Client: My target is a putative acetyltransferase from Actinomycetes, possibly just one domain: MLGRLAIRHRLTPALEKAGGHIGYDVRPSARRQRHATAMLAAALPLACSLGITHALLTCDETNTASQRVIEANGGRSIDMAGHKRRYQVPTS

The starting nanobody is: QLQLVESGGGLVQAGGSLRLSCTASGSAYGMGWFRQGPGKEREFVAYIVFALGVLYYADSVKGRFTISRDNAKNTLYLQMNSLKSEDTAVYYCAAGTRESRHVLVWGKGTRVTVSS

Folding the sequences together gives this model.
Amino acid sequence: MLGRLAIRHRLTPALEKAGGHIGYDVRPSARRQRHATAMLAAALPLACSLGITHALLTCDETNTASQRVIEANGGRSIDMAGHKRRYQVPTS
Amino acid sequence: QLQLVESGGGLVQAGGSLRLSCTASGSAYGMGWFRQGPGKEREFVAYIVFALGVLYYADSVKGRFTISRDNAKNTLYLQMNSLKSEDTAVYYCAAGTRESRHVLVWGKGTRVTVSS
């Protein structure tokens, strides 16, 4: 298995802060960044089909690889929740 | 036009297993399953993107449901184990094409009822 992503339609308060609509089972590394970018890109239509127009994603503020993956998919940083940077990613 | 036909739904006891099938009339970029339970909105279950070899899943089914493909038959399977009453739903096959990756094609659904 090359990778797994979780998709969460409705957010609990904990997910609003730290988990978001889309999460990785395994953090993307710099060596796998292009594959992770494609993985996230393919998840966006799935989220869109659930009515999520802007997916909430989070990553550790120190995780540069994850930040690049999110930004490559059109993600925009919106704020910080603890040590997590929160992003909105358009699904269409 | 790509068409999807689901089968394998039925009545099963809690703790039991059931396998759903979805046969596609042609090639798809990815295929998977959504479901809608009584009085609930549609929710994501699982999806695979064939060229990437990537599995997408809902947390609620992780470890209990397995998605697999028979390439020769253009058929996607959903193996459902350790079924719970909250798994009761109409299960819809969905597919993305290379031309319309942003818009999913939907089957008509197959009903799964989990009884105690």
């Amino acid at each position: 298995m090359l990778g797994r992503l979780a998709i969460r339609h409705r957010l609990t308060p904990a997910l609003e802060k730290a988990g978001g609509h889309i999460g990785y089972d395994v953090r993307p590394s710099a060596r796998r960044q292009r594959h992770a970018t494609a993985m996230l890109a393919a998840a966006l239509p799935l989220a869109c089909s659930l009515g999520i127009t802007h997916a909430l994603l989070t990553c550790d503020e120190t995780n540069t690889a994850s930040q690049r993956v999110i930004e490559a998919n059109g993600g925009r940083s919106i704020d910080m929740a603890g040590h997590k940077r929160r992003y909105q990613v358009p699904t269409s | 036009q790509l068409q999807l036909v689901e089968s394998g739904g039925g009545l099963v006891q809690a703790g039991g297993s059931l396998r759903l099938s979805c046969t596609a009339s042609g090639s798809a970029y990815g295929m998977g399953w959504f479901r809608q339970g009584p009085g609930k909105e549609r929710e994501f279950v699982a999806y695979i993107v064939f060229a990437l070899g990537v599995l997408y899943y809902a947390d609620s089914v992780k470890g209990r449901f397995t998605i697999s493909r028979d390439n020769a038959k253009n058929t996607l399977y959903l193996q459902m184990n350790s079924l719970k009453s909250e798994d009761t739903a109409v299960y819809y096959c969905a597919a993305g094409t290379r031309e319309s990756r942003h818009v999913l094609v939907w089957g008509k659904g197959t009903r799964v009822t989990v009884s105690s």

How does it sit?

Consultant: Numbering each chain sequentially, binder Leu55 and Tyr57 pair backbones with the target strand at Gly3 and Leu5. Binder Tyr56 lies between that strand and a helix, whose Leu46 meets binder Phe44, Tyr47 and Leu104. Binder Glu41 and Asp59 form salt bridges with target Arg10 and Arg8. All structures and outcomes here are computed predictions, not measurements.

Client: What does Y56M do?

Consultant: Predicted affinity is about unchanged, so the parent sequence, our best so far, stays. Methionine still packs against target Leu5 and Ala43, trading Leu46 and a hydrogen bond to the Met39 backbone for Ala42. New contacts with the target's N-terminus may compensate.

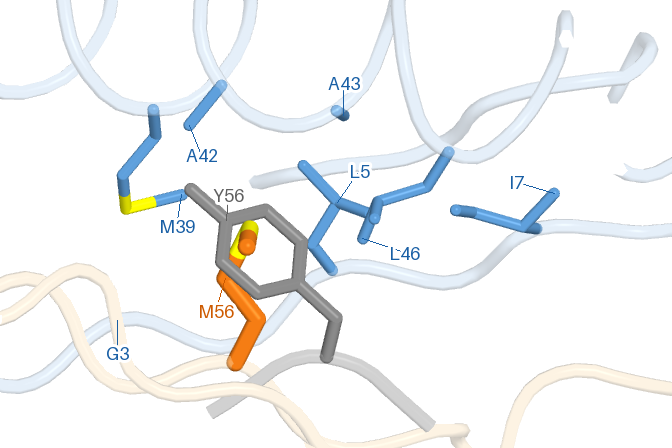
Y56M, with the old side chain gray, the new orange, and target residues including Leu5 and Ala43 blue. Throughout, dashed lines are the polar contacts of just the one model drawn; the discussion ignores those that don't recur across predictions.

Client: And Y29P+L55F?

Consultant: This mutant is far less likely to bind, by the model. Binder Tyr29 only grazes target Ala42, while Leu55 pairs with the target strand. After the swaps the binder cannot be placed reliably, and neither can be blamed alone.

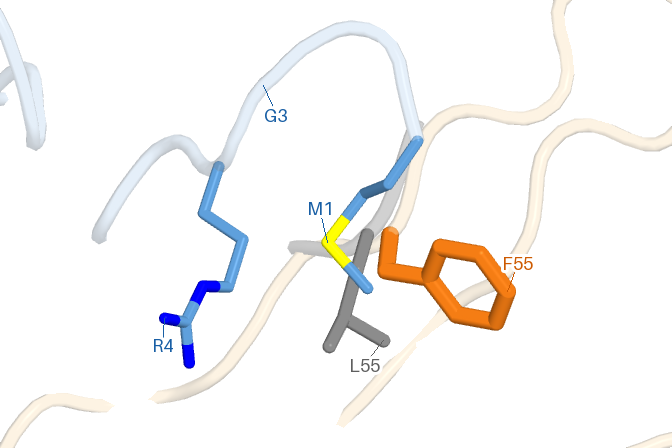
L55F beside target Met1, Gly3 and Arg4.

Client: What about A28I?

Consultant: Predicted affinity falls. Neither residue touches the target consistently, so the contacts don't explain it.

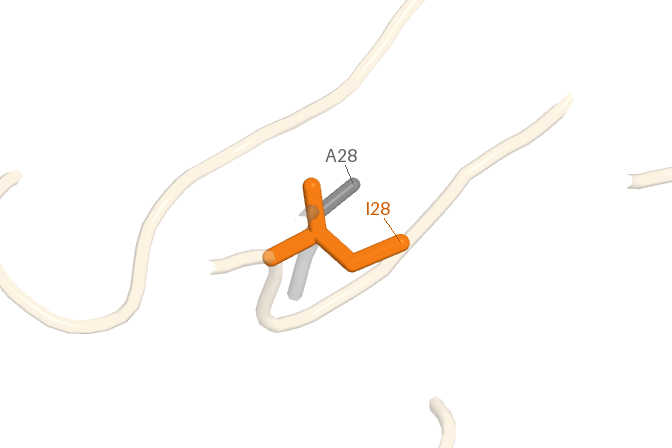
A28I, with no target residue close enough to draw.

Client: How does G96S+S100R fare?

Consultant: Predicted affinity rises sharply, and this mutant becomes the parent sequence. Neither position holds a lasting target contact before or after. An effect on the binder's loop shape is conceivable, but the swaps' contributions cannot be separated.

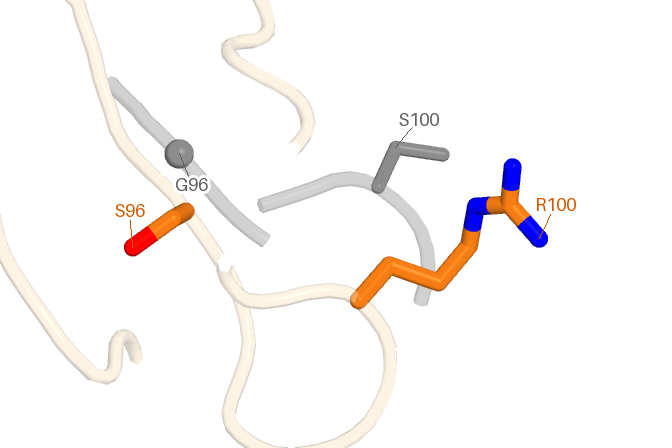
G96S+S100R, with no target residue near enough to show.

Client: What happens with Y56F+L104F?

Consultant: By the model, it is less likely to bind. Binder Phe56 keeps most of tyrosine's packing but lacks the hydroxyl that bonds to target Met39. Binder Phe104 keeps target Leu46 and adds Ser49. Either swap could be responsible.

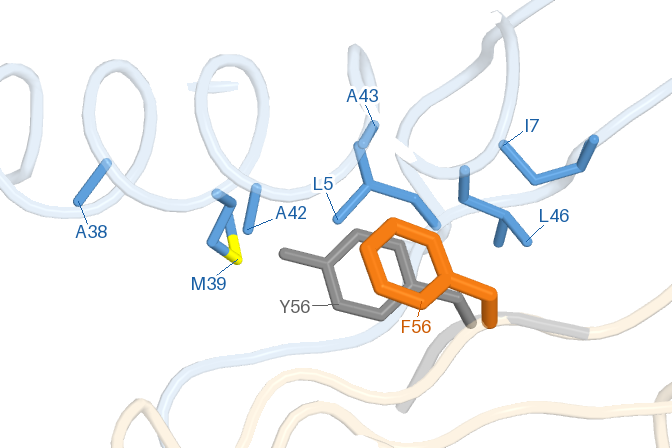
Y56F among target Leu5, Met39 and Leu46.

Client: And L52H?

Consultant: Predicted affinity falls steeply. Binder Leu52 rests against target Ala38 and makes a backbone hydrogen bond to His35. With histidine, no dependable binding arrangement emerges, perhaps because a polar ring suits this spot poorly.

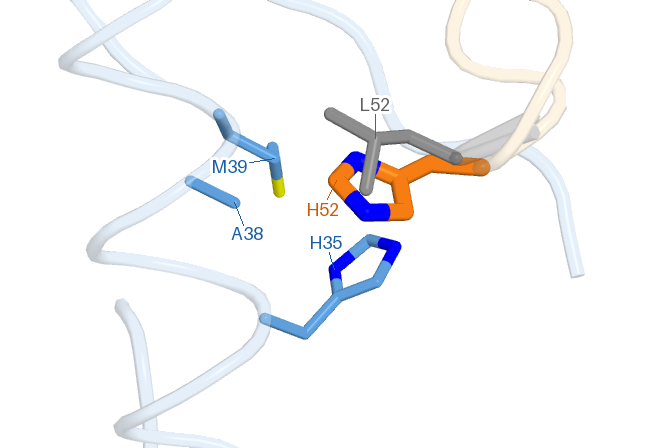
L52H laid onto the parent's pose, near target His35, Ala38 and Met39.

Client: What of V54K+Y56W?

Consultant: The model makes binding far less likely and finds no convincing placement. In the parent sequence, binder Val54 and Tyr56 both pack against target Met39. Added charge, added bulk or both may disrupt this largely hydrophobic patch.

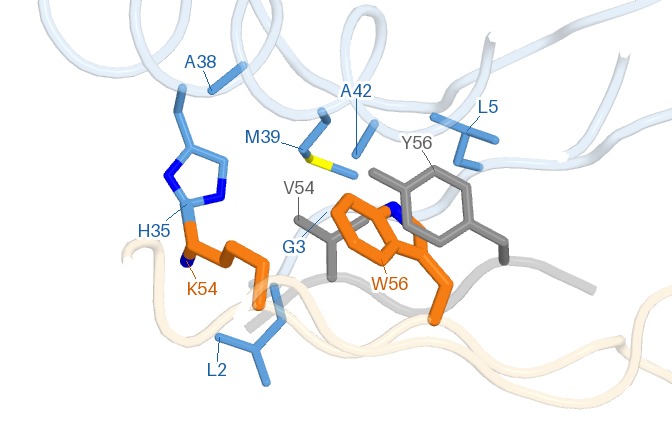
V54K+Y56W near target Leu5, His35 and Met39.

Client: How about L55T+Y56L?

Consultant: Predicted affinity falls. Binder Thr55 keeps the backbone bond to target Gly3 but loses the one to Leu5. Binder Leu56 gives up target Ile7, Leu46 and the Met39 hydrogen bond. Both losses could matter.

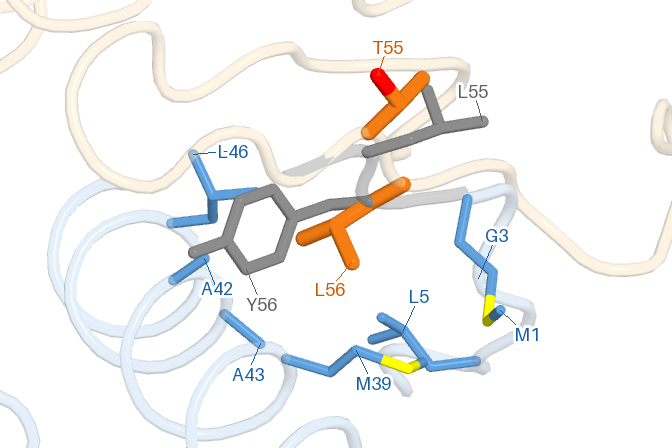
L55T+Y56L near target Gly3, Leu5 and Met39, with the old binder laid onto the new pose.

Client: What does V54Y give?

Consultant: A large fall in predicted affinity. Valine touches target Met39, and tyrosine adds Ala38 and hydrogen bonds to His35. However, binder Leu52 loses its hold on those same two residues, suggesting that tyrosine gains contacts by displacing a useful neighbor.

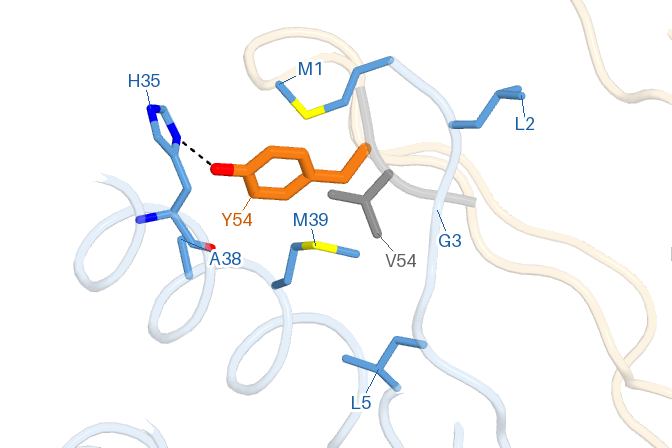
V54Y beside target His35, Ala38 and Met39.

Client: And Y56Q+L104H?

Consultant: This mutant is much less likely to bind, by the model. Binder Gln56 preserves the bond to target Met39 but packs only against Leu5, while binder His104 lets go of target Leu46. The hydrogen bond apparently cannot make up for so much lost hydrophobic contact.

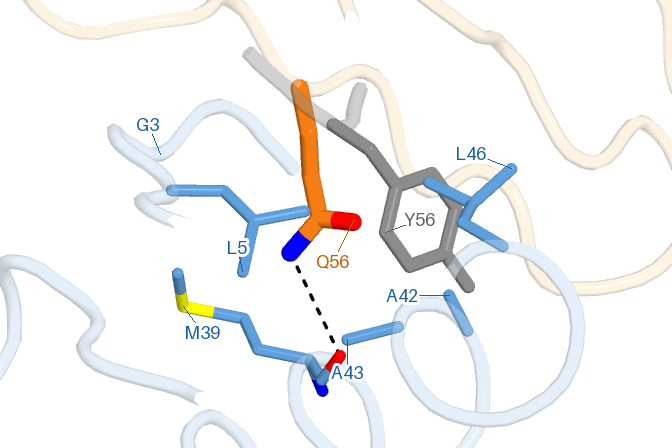
Y56Q near target Leu5, Met39 and Leu46, with the old binder laid onto the new pose.

Client: Where does L55M+Y56F land?

Consultant: Far below the parent sequence in predicted affinity. Binder Met55 loses the backbone pairing with target Gly3 and Leu5, and binder Phe56 loses target Ile7 and Met39. Backbone bonds, it seems, can depend on the side chains around them.

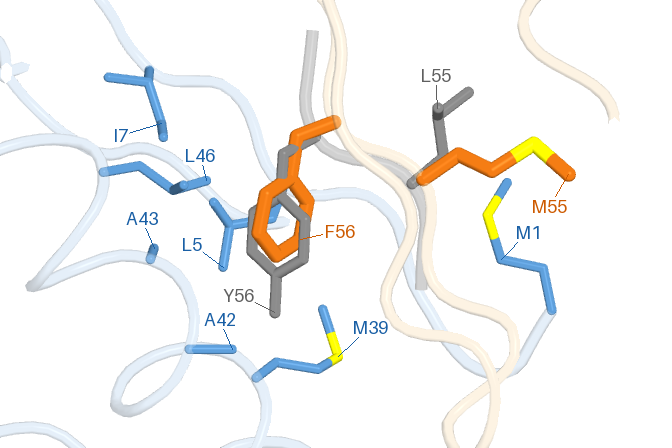
L55M+Y56F near target Met1, Leu5, Ile7 and Met39.

Client: What about G53D?

Consultant: It is more likely to bind, by the model, and joins G96S+S100R in the parent sequence. Glycine bonds only to the backbone of target Gly3. Aspartate keeps that bond, adds hydrogen bonds to the backbones of target Met1 and Leu2, and packs against both. This plausibly secures the end of the target strand.

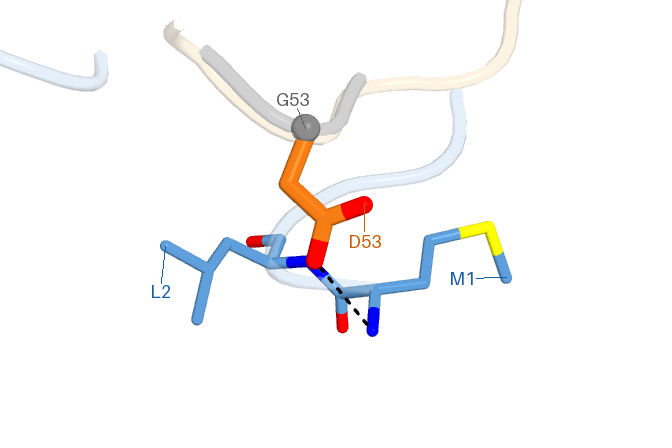
G53D beside target Met1 and Leu2.

Client: And Y56I?

Consultant: Predicted affinity falls sharply. Isoleucine retains target Leu5 and Ala43 but loses Ile7, Ala42, Leu46 and the Met39 bond. Since flexible methionine is tolerated in the starting design, isoleucine's short, branched shape may be the trouble.

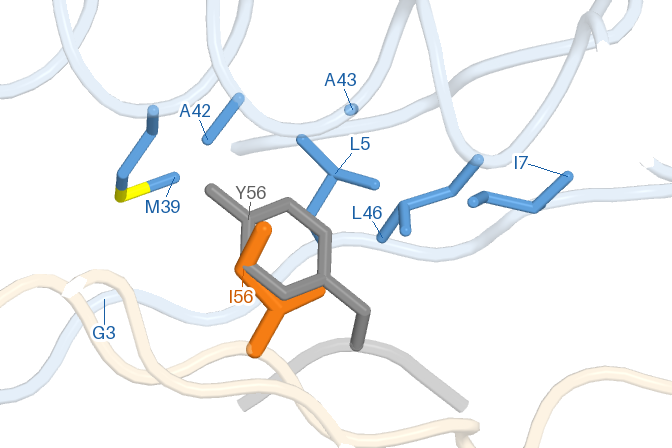
Y56I among target Leu5, Ile7, Ala43 and Leu46.

Client: How does Y29D do?

Consultant: Binding becomes far less likely, by the model. Neither residue has a stable target contact, yet binder Phe34, Leu52 and Trp106 lose packing elsewhere. Tyrosine may support the binder's own structure, though the contacts leave the cause open.

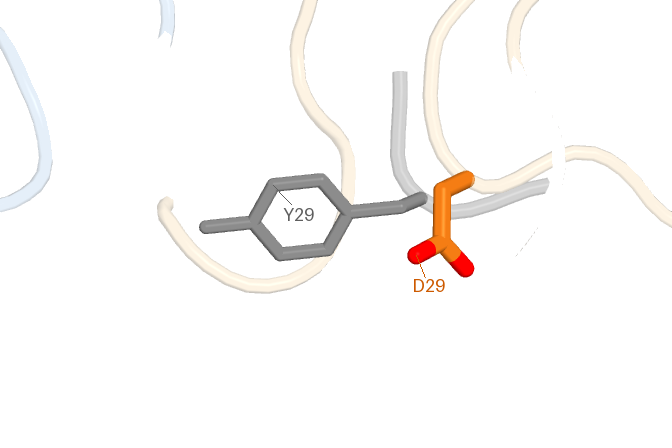
Y29D, with no target residue within drawing range.

Client: What comes of Y56F+R101V?

Consultant: A steep fall in predicted affinity. Binder Phe56 loses target Ile7 and the Met39 bond, and binder Asp53 releases target Met1. Binder position 101 just brushes target Pro45 either way, but that does not clear R101V of blame.

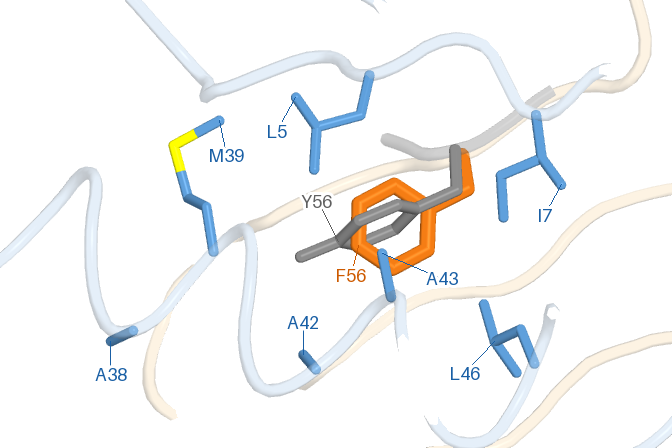
Y56F near target Ile7, Met39 and Leu46.

Client: And H102F?

Consultant: Predicted affinity holds about level, so the swap is not kept. Histidine skims target Pro45, whereas phenylalanine packs against both Pro45 and Ala41. Extra contact there seems to add little.

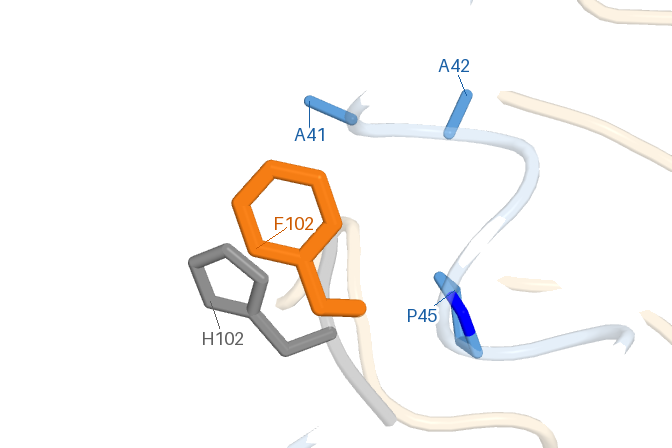
H102F beside target Ala41, Ala42 and Pro45.

Client: What does D53I do?

Consultant: The mutant is far less likely to bind, by the model. Of aspartate's contacts, isoleucine keeps only the backbone bond to target Leu2, and binder Leu52 loses target His35. A bulky, branched residue may distort a turn that accommodates glycine or aspartate.

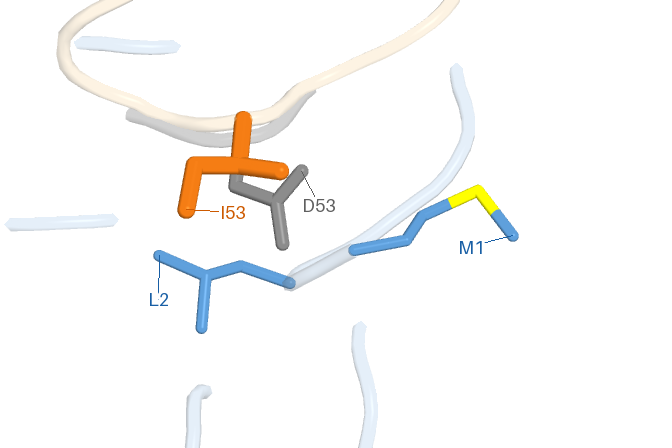
D53I beside target Met1 and Leu2.

Client: Which design comes out best overall?

Consultant: The one carrying G53D+G96S+S100R. Its predicted affinity is far above the start's, and its interface is confidently modelled: QLQLVESGGGLVQAGGSLRLSCTASGSAYGMGWFRQGPGKEREFVAYIVFALDVLYYADSVKGRFTISRDNAKNTLYLQMNSLKSEDTAVYYCAASTRERRHVLVWGKGTRVTVSS

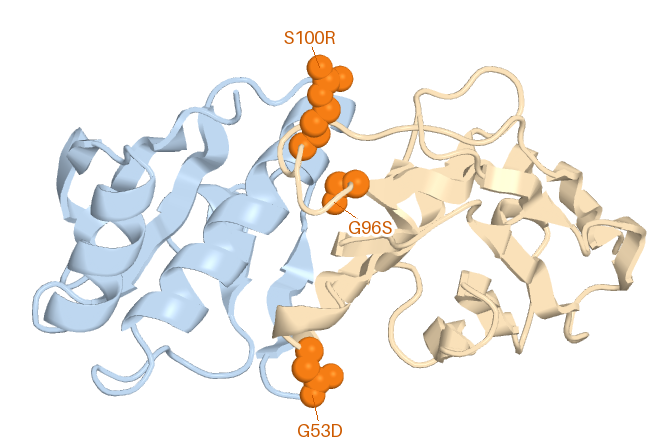
The whole final complex, target pale blue and binder pale orange, with the side chains changed by G53D+G96S+S100R as orange spheres.

Client: So what does this target want from a binder?

Consultant: The predictions favor backbone pairing along the target's N-terminal strand through binder positions 53, 55 and 57, with aspartate at 53 and leucine retained at 55. At binder 56 they favor a long, largely hydrophobic side chain spanning strand and helix: tyrosine, with methionine comparable in the starting design. Binder Leu52 and Val54 supply compact packing against the helix.

In the modelled complex, binder Phe34, Phe44, Tyr47 and Leu104 cover target Leu46, while acidic binder Glu41 and Asp59 meet target Arg10 and Arg8, though no swap isolates these roles. Binder Ser96 and Arg100 are favored as a pair, and Tyr29 is worth keeping despite its minimal contact.

The predictions argue against isoleucine at binder 28, 53 or 56, aspartate at 29, histidine at 52 and tyrosine at 54, and against combinations that loosen the strand pairing or strip the packing around 56.